How a three-helix minibinder is predicted to hold a helical face of PaREP6

The binder covers a face of PaREP6, a protein from Thermoprotei, where helices and a short loop form a greasy patch ringed by charged side chains. The target chain, which may be one domain of the protein, reads:

Target, PaREP6: MELLEEWRKADEEARRIRRESADWNFIEKQPELIKTALKLLVETGDLKMISKLFDIPLSELNDLRLKAKILLVLS

The binder is a 91-residue minibinder, and this is the design the trials begin from:

Starting binder: MSLDEFERRHEELAERYERVRRAGSPGAYRELREIAQDLLNLYKEFARQQFGPGAGKASLPDDVVTEKDLINFIEFMIRVIEALIEMFRNQ

The predicted pose of the binder on its target:
């Protein structure tokens, strides 16, 4: 499954980039709900789904993402 | 619900998901939809406990329609719950 393996490698690389770019001091200072949402955003890269799961408006979560310096892969 | 119980329920659902995927039989859509709803409900129960009653309001997104959508949603939820378990176990 060559395409599946390449997808897994790209997903792992995107996650590594998010982990390396993230401002962990900012994230750790947030209230527990926001801190958890941002950590899950680093792990998954899925802004829309994290917004829905945590009931945080998408625009507010994106503002927090930018302050946390979490680099998302644009399609 | 304890973190151990959260983990056990998650493992049961993940195993059920894997069995459905291995089987590949007709009718998988209904079982996948049940698994997706059960994973979401498990997350909501944990979220209400950890973050308060308002935190567990998520519903199955209306753009989750096809079998492929359900598979993608389930795999996403499995990753989310695994990450939550790791985060709270390390506290």
């Amino acid at each position: 499954m060559e395409l599946l393996e390449e997808w897994r490698k790209a997903d792992e690389e995107a996650r590594r980039i998010r982990r390396e770019s993230a401002d962990w001091n900012f994230i750790e200072k947030q209230p527990e709900l926001i801190k958890t949402a941002l950590k899950l955003l680093v792990e998954t890269g899925d802004l829309k789904m994290i917004s829905k799961l945590f009931d945080i408006p998408l625009s507010e979560l994106n503002d927090l993402r930018l302050k946390a310096k979490i680099l998302l892969v644009l399609s | 619900m304890s973190l151990d119980e959260f983990e056990r329920r998650h493992e049961e659902l993940a195993e059920r998901y894997e069995r459905v995927r291995r089987a590949g039989s007709p009718g998988a859509y209904r079982e996948l939809r049940e698994i997706a709803q059960d994973l979401l409900n498990l997350y909501k129960e944990f979220a209400r406990q950890q973050f308060g009653p308002g935190a567990g309001k998520a519903s199955l997104p209306d753009d989750v329609v096809t079998e492929k959508d359900l598979i993608n949603f389930i795999e996403f939820m499995i990753r989310v719950i695994e990450a939550l378990i790791e985060m709270f176990r390390n506290q």

What does the starting binder place on that face? In the computed structure, the binder's third helix does much of the work. Its F76 sits among the target's T44, D46, M49 and L53, while M77 and V80 also touch L53, L84 rests on L40, and M87 covers K39 and L40. Its R79 pairs with the target's D11 and hydrogen-bonds to the backbone of E43. From the binder's second helix, Y43 meets L53 and F51 lies over E32, L33 and T36. The loop between these helices adds A58 against L53, P61 against M49 and K52, and D63 in a salt bridge with K48.

How should the answers below be read? Structures and binding effects alike are computed here, not measured. Each trial changes the template, meaning the best design so far, and a mutation is kept only if the predicted binding improves.

What happens to binding if we go with F76Y + A83G? It is predicted to get much weaker, so the template stays as it was. Both positions are on the binder's third helix. F76 fills a space between the target's T44, D46, M49 and L53, while A83 only grazes L40. With both mutations in place, neither residue has a reliably predicted position on the target. A likely factor is the hydroxyl that tyrosine brings to a largely greasy contact, but the trial cannot separate it from the loss of A83's methyl group.

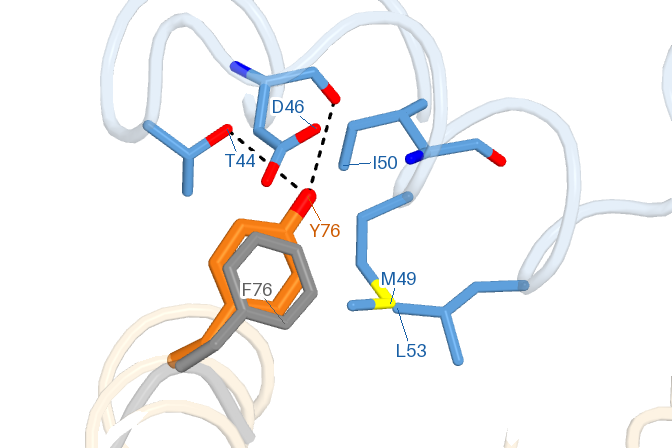
Close-up of F76Y, with the old side chain in gray, the new one in orange and the target's T44, D46, M49, I50 and L53 in blue. The close-ups each come from a single predicted structure, whose polar contacts are dashed; the text follows the consensus of the predictions, so the two can differ.

If I introduce A58G + V80E, does binding go down? Yes, the prediction is a large drop, and the template is unchanged. A58, in the binder's loop, and V80, on its third helix, both rest against the target's L53. After the mutations, the placement of both is too uncertain to read new contacts. Glutamate would bring a negative charge to a greasy neighbor, which plausibly hurts, though A58G also strips away a small contact and the two were not tested apart.

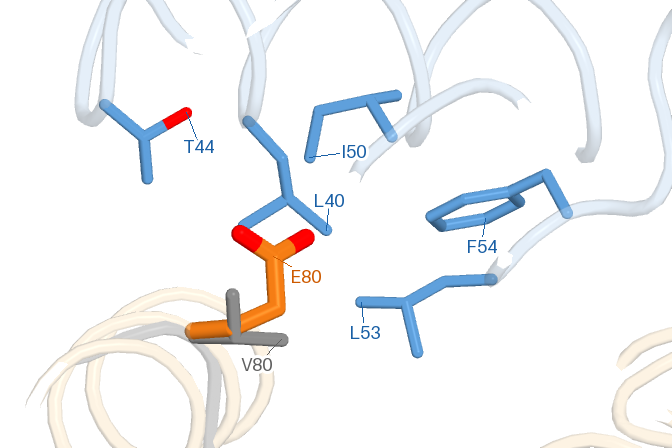
Close-up of V80E, laid onto the earlier design's pose, with the target's L40, T44, I50, L53 and F54.

Would swapping the template for the K57H + P61Y variant improve our hit against the target? No, it is predicted to be a lateral change, so the template is kept. Both residues are in the binder's loop. K57 lies at the edge of the target's D55, and H57 does the same. P61 touches M49 and K52, whereas Y61 keeps no lasting contact with the target. The tyrosine's larger ring evidently finds no place there, yet the pair costs little in the prediction, which suggests that the proline's contact is not essential in this setting.

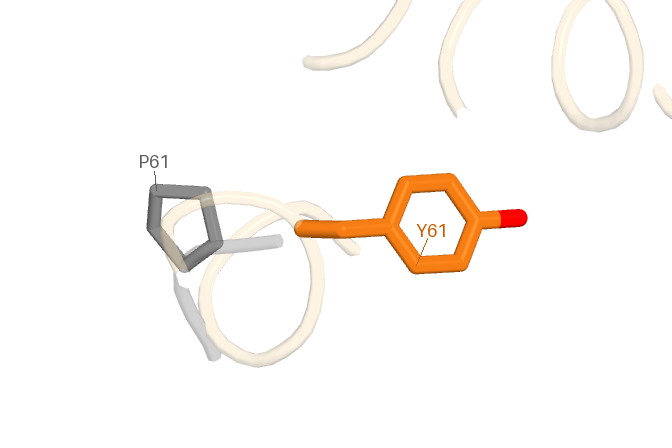
Close-up of P61Y, with the old binder laid onto the new pose and no target residue close enough to be drawn.

Verdict on L40V + F51H? Detrimental, by prediction, and the template carries on without them. Both are on the binder's second helix. Its L40 only brushes the target's L53, and V40 loses even that. F51 covers E32, L33 and T36; H51 gains a hydrogen bond to E32 but gives up the other two. Elsewhere, P61 loses M49 and Q91 loses its hydrogen bond to E32. The smaller, more polar histidine probably covers the greasy part of this surface less well, though L40V may contribute.

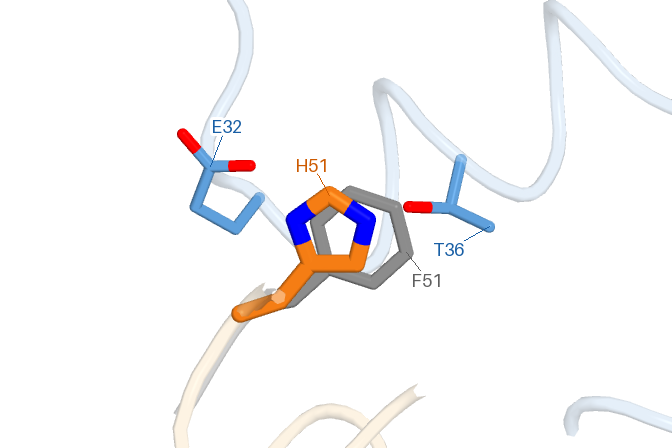
Close-up of F51H, with the old binder laid onto the new pose and the target's E32 and T36.

What happens to binding if we go with Y43M + R79L + L84Y? It is expected to become much weaker, and the template does not change. On the binder's second helix, Y43 touches L53 and hydrogen-bonds to its backbone. On the third, R79 pairs with D11 and hydrogen-bonds to the backbone of E43, despite the nearby positive charges of R15 and R18, while L84 rests on L40. None of the three replacements has a dependable predicted position. Methionine and leucine cannot replace the polar bonds of Y43 and R79, a plausible part of the loss, but no single mutation can be blamed.

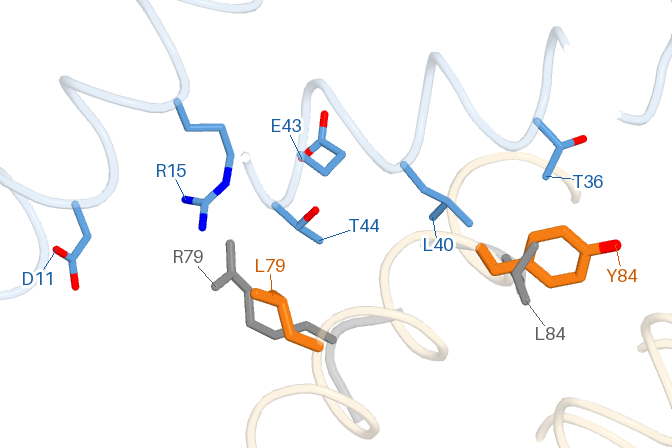
Close-up of R79L and L84Y, with the target's D11, R15, T36, L40, E43 and T44.

If I introduce F76L, does binding go down? Yes, a clear drop is predicted, so the template keeps its phenylalanine. This mutation stands alone, so the result belongs to position 76. F76 reaches T44, D46, M49 and L53 on the target; L76 keeps the first three but loses L53. The binder's M77 picks up M49, while P61 lets go of it. Leucine is greasy too, but it lacks the broad aromatic ring, which probably leaves this space less well filled.

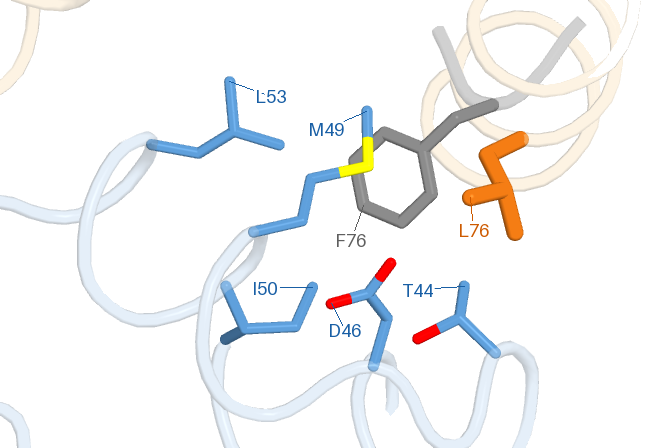
Close-up of F76L, with the target's T44, D46, M49, I50 and L53.

Would swapping the template for the A58S + V65E variant improve our hit against the target? No, the predicted change is lateral, and the template stands. Both positions are in the binder's loop. S58 still touches L53, as A58 does, and adds hydrogen bonds to the backbone of K52 and L53. Position 65 has no lasting target contact before or after. Serine is nearly as small as alanine, which may be why it fits; why the added hydrogen bonds bring no predicted gain is not clear from the contacts.

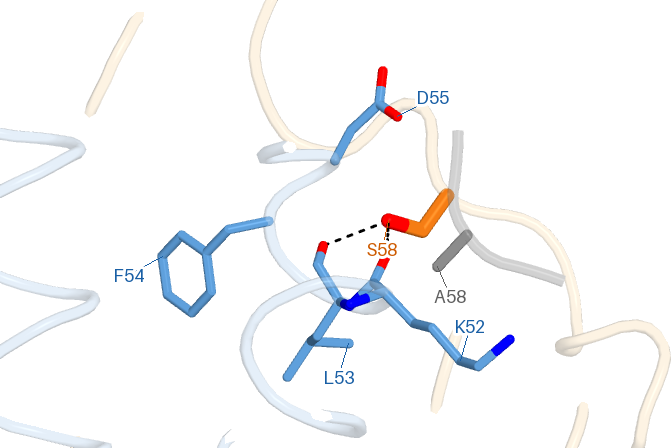
Close-up of A58S, with the target's K52, L53, F54 and D55.

Verdict on P61I + D63N + M77E? Detrimental, with a large predicted loss, and the template is retained. In the binder's loop, P61 touches M49 and K52, and D63 forms a salt bridge with K48. On its third helix, M77 rests on L53. All three replacements lose their lasting contacts, and R79 also loses its hydrogen bond to the backbone of E43. Asparagine has no charge to offer K48, and glutamate is a poor match for greasy L53, so both may contribute; their shares remain unknown.

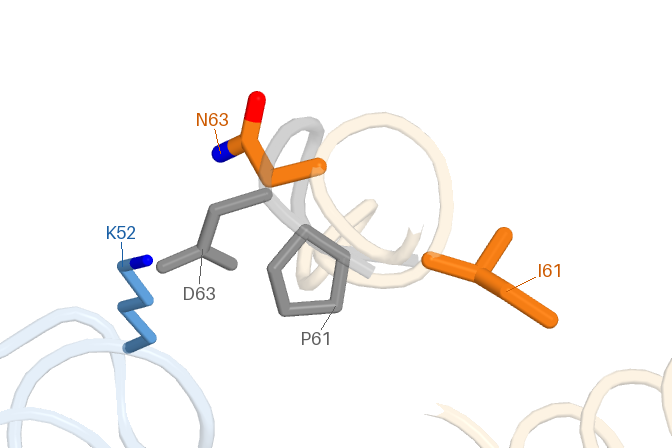
Close-up of P61I and D63N, with the old binder laid onto the new pose and the target's K52.

What happens to binding if we go with M87Y? Binding is predicted to weaken greatly, so M87 stays in the template. Near the end of the binder's third helix, M87 lies over K39 and L40 of the target. Y87 has no reliably predicted position there. Since this is the only mutation, the loss can be tied to it. Methionine is flexible and tyrosine is bulky and rigid, so a poor fit against this surface is a reasonable guess.

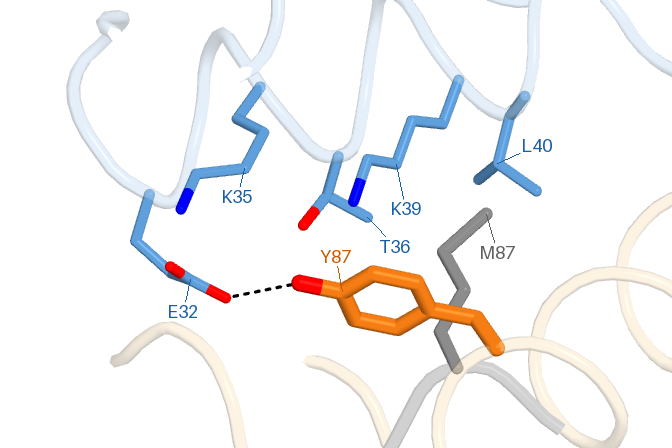
Close-up of M87Y, with the target's E32, K35, T36, K39 and L40.

If I introduce F6L + D63E + E86K, does binding go down? No, it is predicted to go up, and all three mutations enter the template. F6 on the binder's first helix and E86 on its third have no lasting target contact, and neither do their replacements. In the loop, D63 pairs with the target's K48, while E63 pairs with K52 instead. Glutamate keeps the negative charge on a longer side chain, which may help it reach K52. Q91 loses its hydrogen bond to E32, and the gain cannot be assigned to any one mutation.

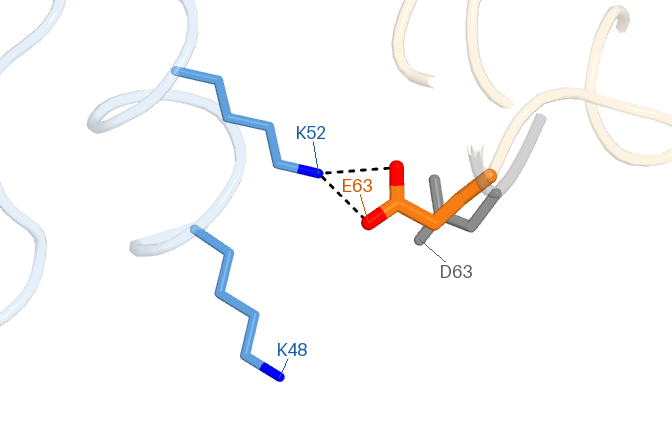
Close-up of D63E, with the target's K48 and K52.

Would swapping the template for the A47L + K57R variant improve our hit against the target? Yes, an improvement is predicted, and both mutations are carried forward. On the binder's second helix, A47 makes no lasting target contact, while L47 rests on F54. In the loop, K57 has none either, and R57 forms a salt bridge with D55. M87 also gains T36. A larger greasy side chain beside F54 and a positive charge beside D55 both make chemical sense, but the trial does not tell them apart.

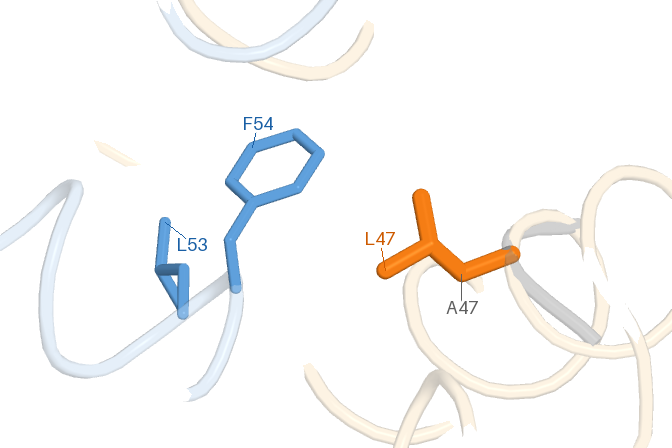
Close-up of A47L, with the target's L53 and F54.

Verdict on A83L? Beneficial, by prediction, and L83 joins the template. On the binder's third helix, A83 merely grazes the target's L40 and E43, whereas L83 lies firmly against both. The gain comes despite two losses: R79 no longer pairs with D11, and M87 no longer reaches T36. As a single mutation, A83L can be credited with the result. The larger greasy side chain probably covers L40 better.

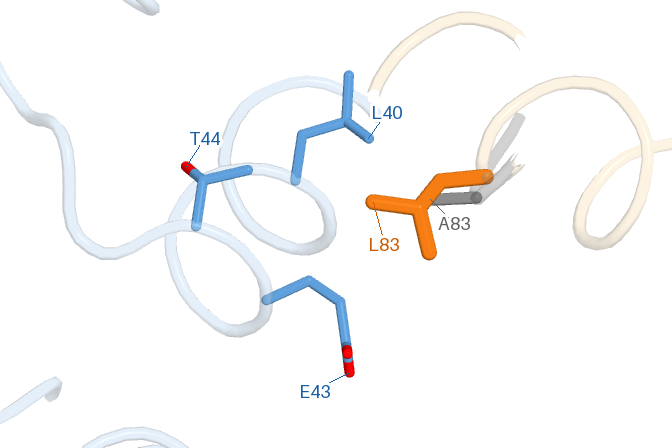
Close-up of A83L, with the target's L40, E43 and T44.

What happens to binding if we go with L83Y? It is predicted to get weaker, so the template keeps L83. Y83 still touches L40 and E43, adds T44, and the binder's V80 gains L40. More contacts thus accompany a worse prediction. Tyrosine's extra bulk and polar hydroxyl may suit this spot less well than leucine, but the contacts alone do not explain the loss.

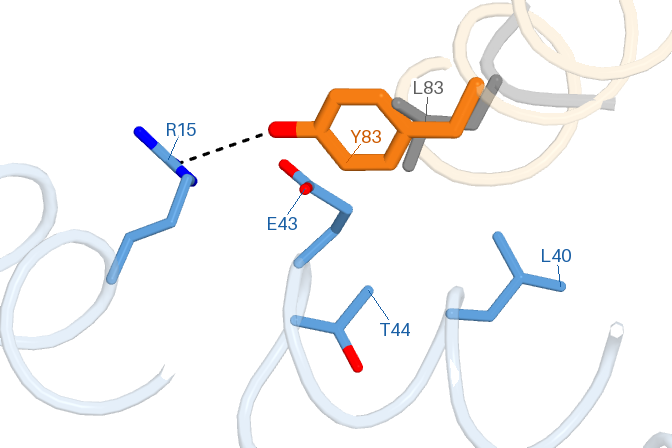
Close-up of L83Y, with the target's R15, L40, E43 and T44.

If I introduce F76Y + L84Y, does binding go down? Yes, a large drop is predicted, and the template remains in place. Both sit on the binder's third helix: F76 among T44, D46, M49 and L53, and L84 against L40. Neither tyrosine has a trustworthy predicted position. Each puts a polar hydroxyl where the template has a purely greasy side chain, a plausible source of trouble, although their effects are not separated.

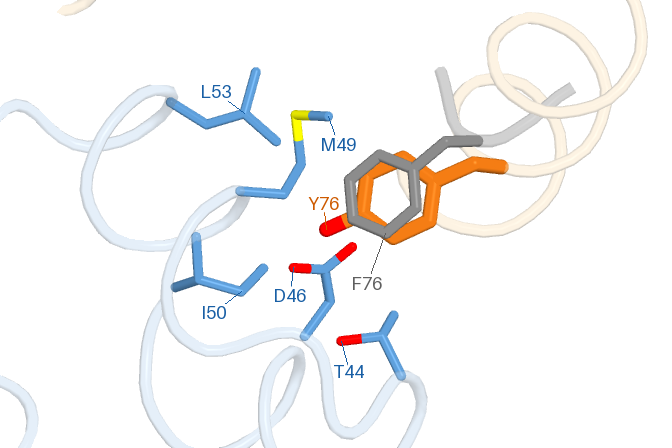
Close-up of F76Y, with the target's T44, D46, M49, I50 and L53.

Would swapping the template for the R79Y + V80P variant improve our hit against the target? No, it is predicted to be a serious setback, and the template is kept. On the binder's third helix, R79 hydrogen-bonds to the backbone of E43, with R15 close by, and V80 rests on L53. Neither replacement can be placed with confidence. Proline tends to break or kink a helix, so V80P could disturb the whole binding face, but R79Y may add to the damage.

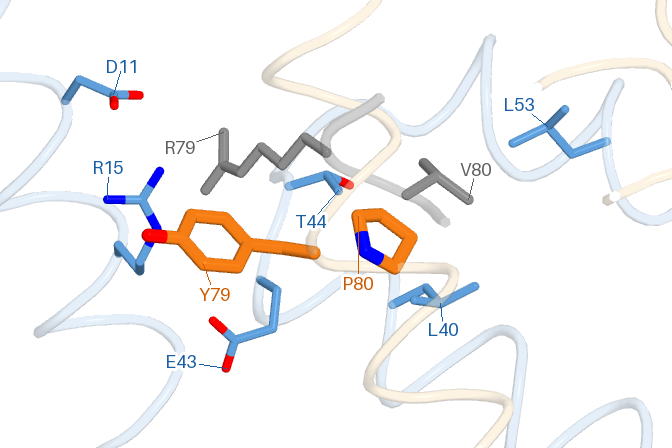
Close-up of R79Y and V80P, with the target's D11, R15, L40, E43, T44 and L53.

Verdict on F76E + M87K? Detrimental, with a large loss predicted, so neither enters the template. F76 fills the space near M49 and L53, and M87 covers K39 and L40. Both replacements lack a settled predicted position. Each swaps a greasy side chain for a charged one, and near a like charge on the target: D46 for E76, K39 for K87. That is a likely reason, though the shares are unknown.

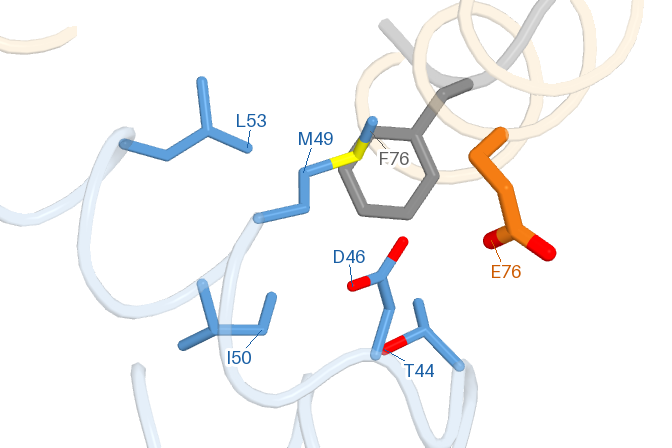
Close-up of F76E, with the target's T44, D46, M49, I50 and L53.

What happens to binding if we go with R57W + F88Y? It is predicted to become much weaker, and the template holds. In the binder's loop, R57 lightly touches D55; W57 does too, and also grazes K52. On the third helix, F88 and Y88 alike only brush T36. With contacts so little changed, they do not explain so large a loss.

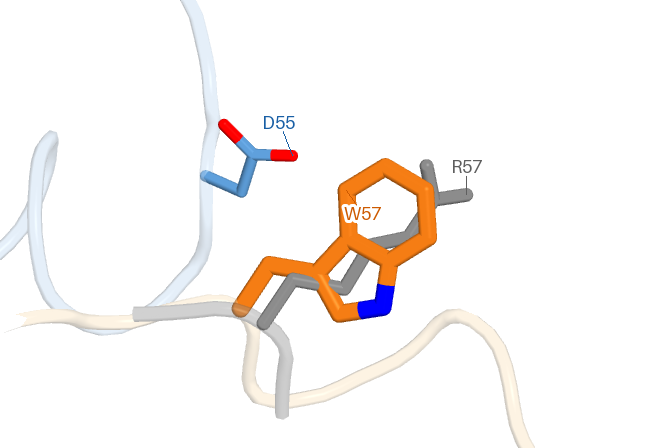
Close-up of R57W, with the target's D55.

Which design comes out best overall? It is the template set by A83L, which also carries F6L, D63E, E86K, A47L and K57R. It is predicted to bind far better than the starting binder, with a confidently modelled interface.

Final binder: MSLDELERRHEELAERYERVRRAGSPGAYRELREIAQDLLNLYKEFLRQQFGPGAGRASLPDEVVTEKDLINFIEFMIRVIELLIKMFRNQ

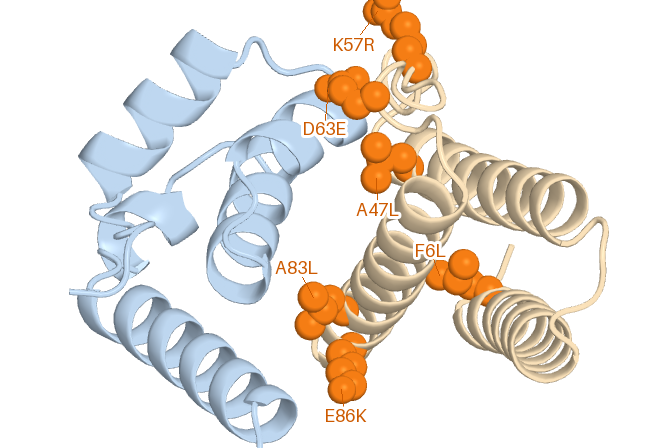
The whole final complex, with the target in pale blue, the binder in pale orange and the side chains that differ from the start as orange spheres.

What does this target want from a binder? The predictions favor a greasy third helix laid over L40, M49 and L53. Position 76 wants phenylalanine: leucine alone is predicted to be worse, and tyrosine and glutamate fare badly in company. Position 87 favors methionine over tyrosine, and position 83 favors leucine over both alanine and tyrosine. Keeping V80, L84 and M77 greasy looks prudent, as does keeping R79 and Y43, but those replacements were only tried alongside others.

Around the edges, the predictions favor F51 over E32, L33 and T36, a negative charge at position 63 facing K48 or K52, leucine at 47 near F54, and arginine at 57 near D55, each with the doubt that comes from combined mutations. Position 58 seems to accept a small residue such as alanine or serine, and the contact made by P61 appears dispensable in at least one setting. What to avoid, as far as the predictions go, is charge against the greasy patch, proline within the third helix, and the assumption that more contacts mean a better predicted binder.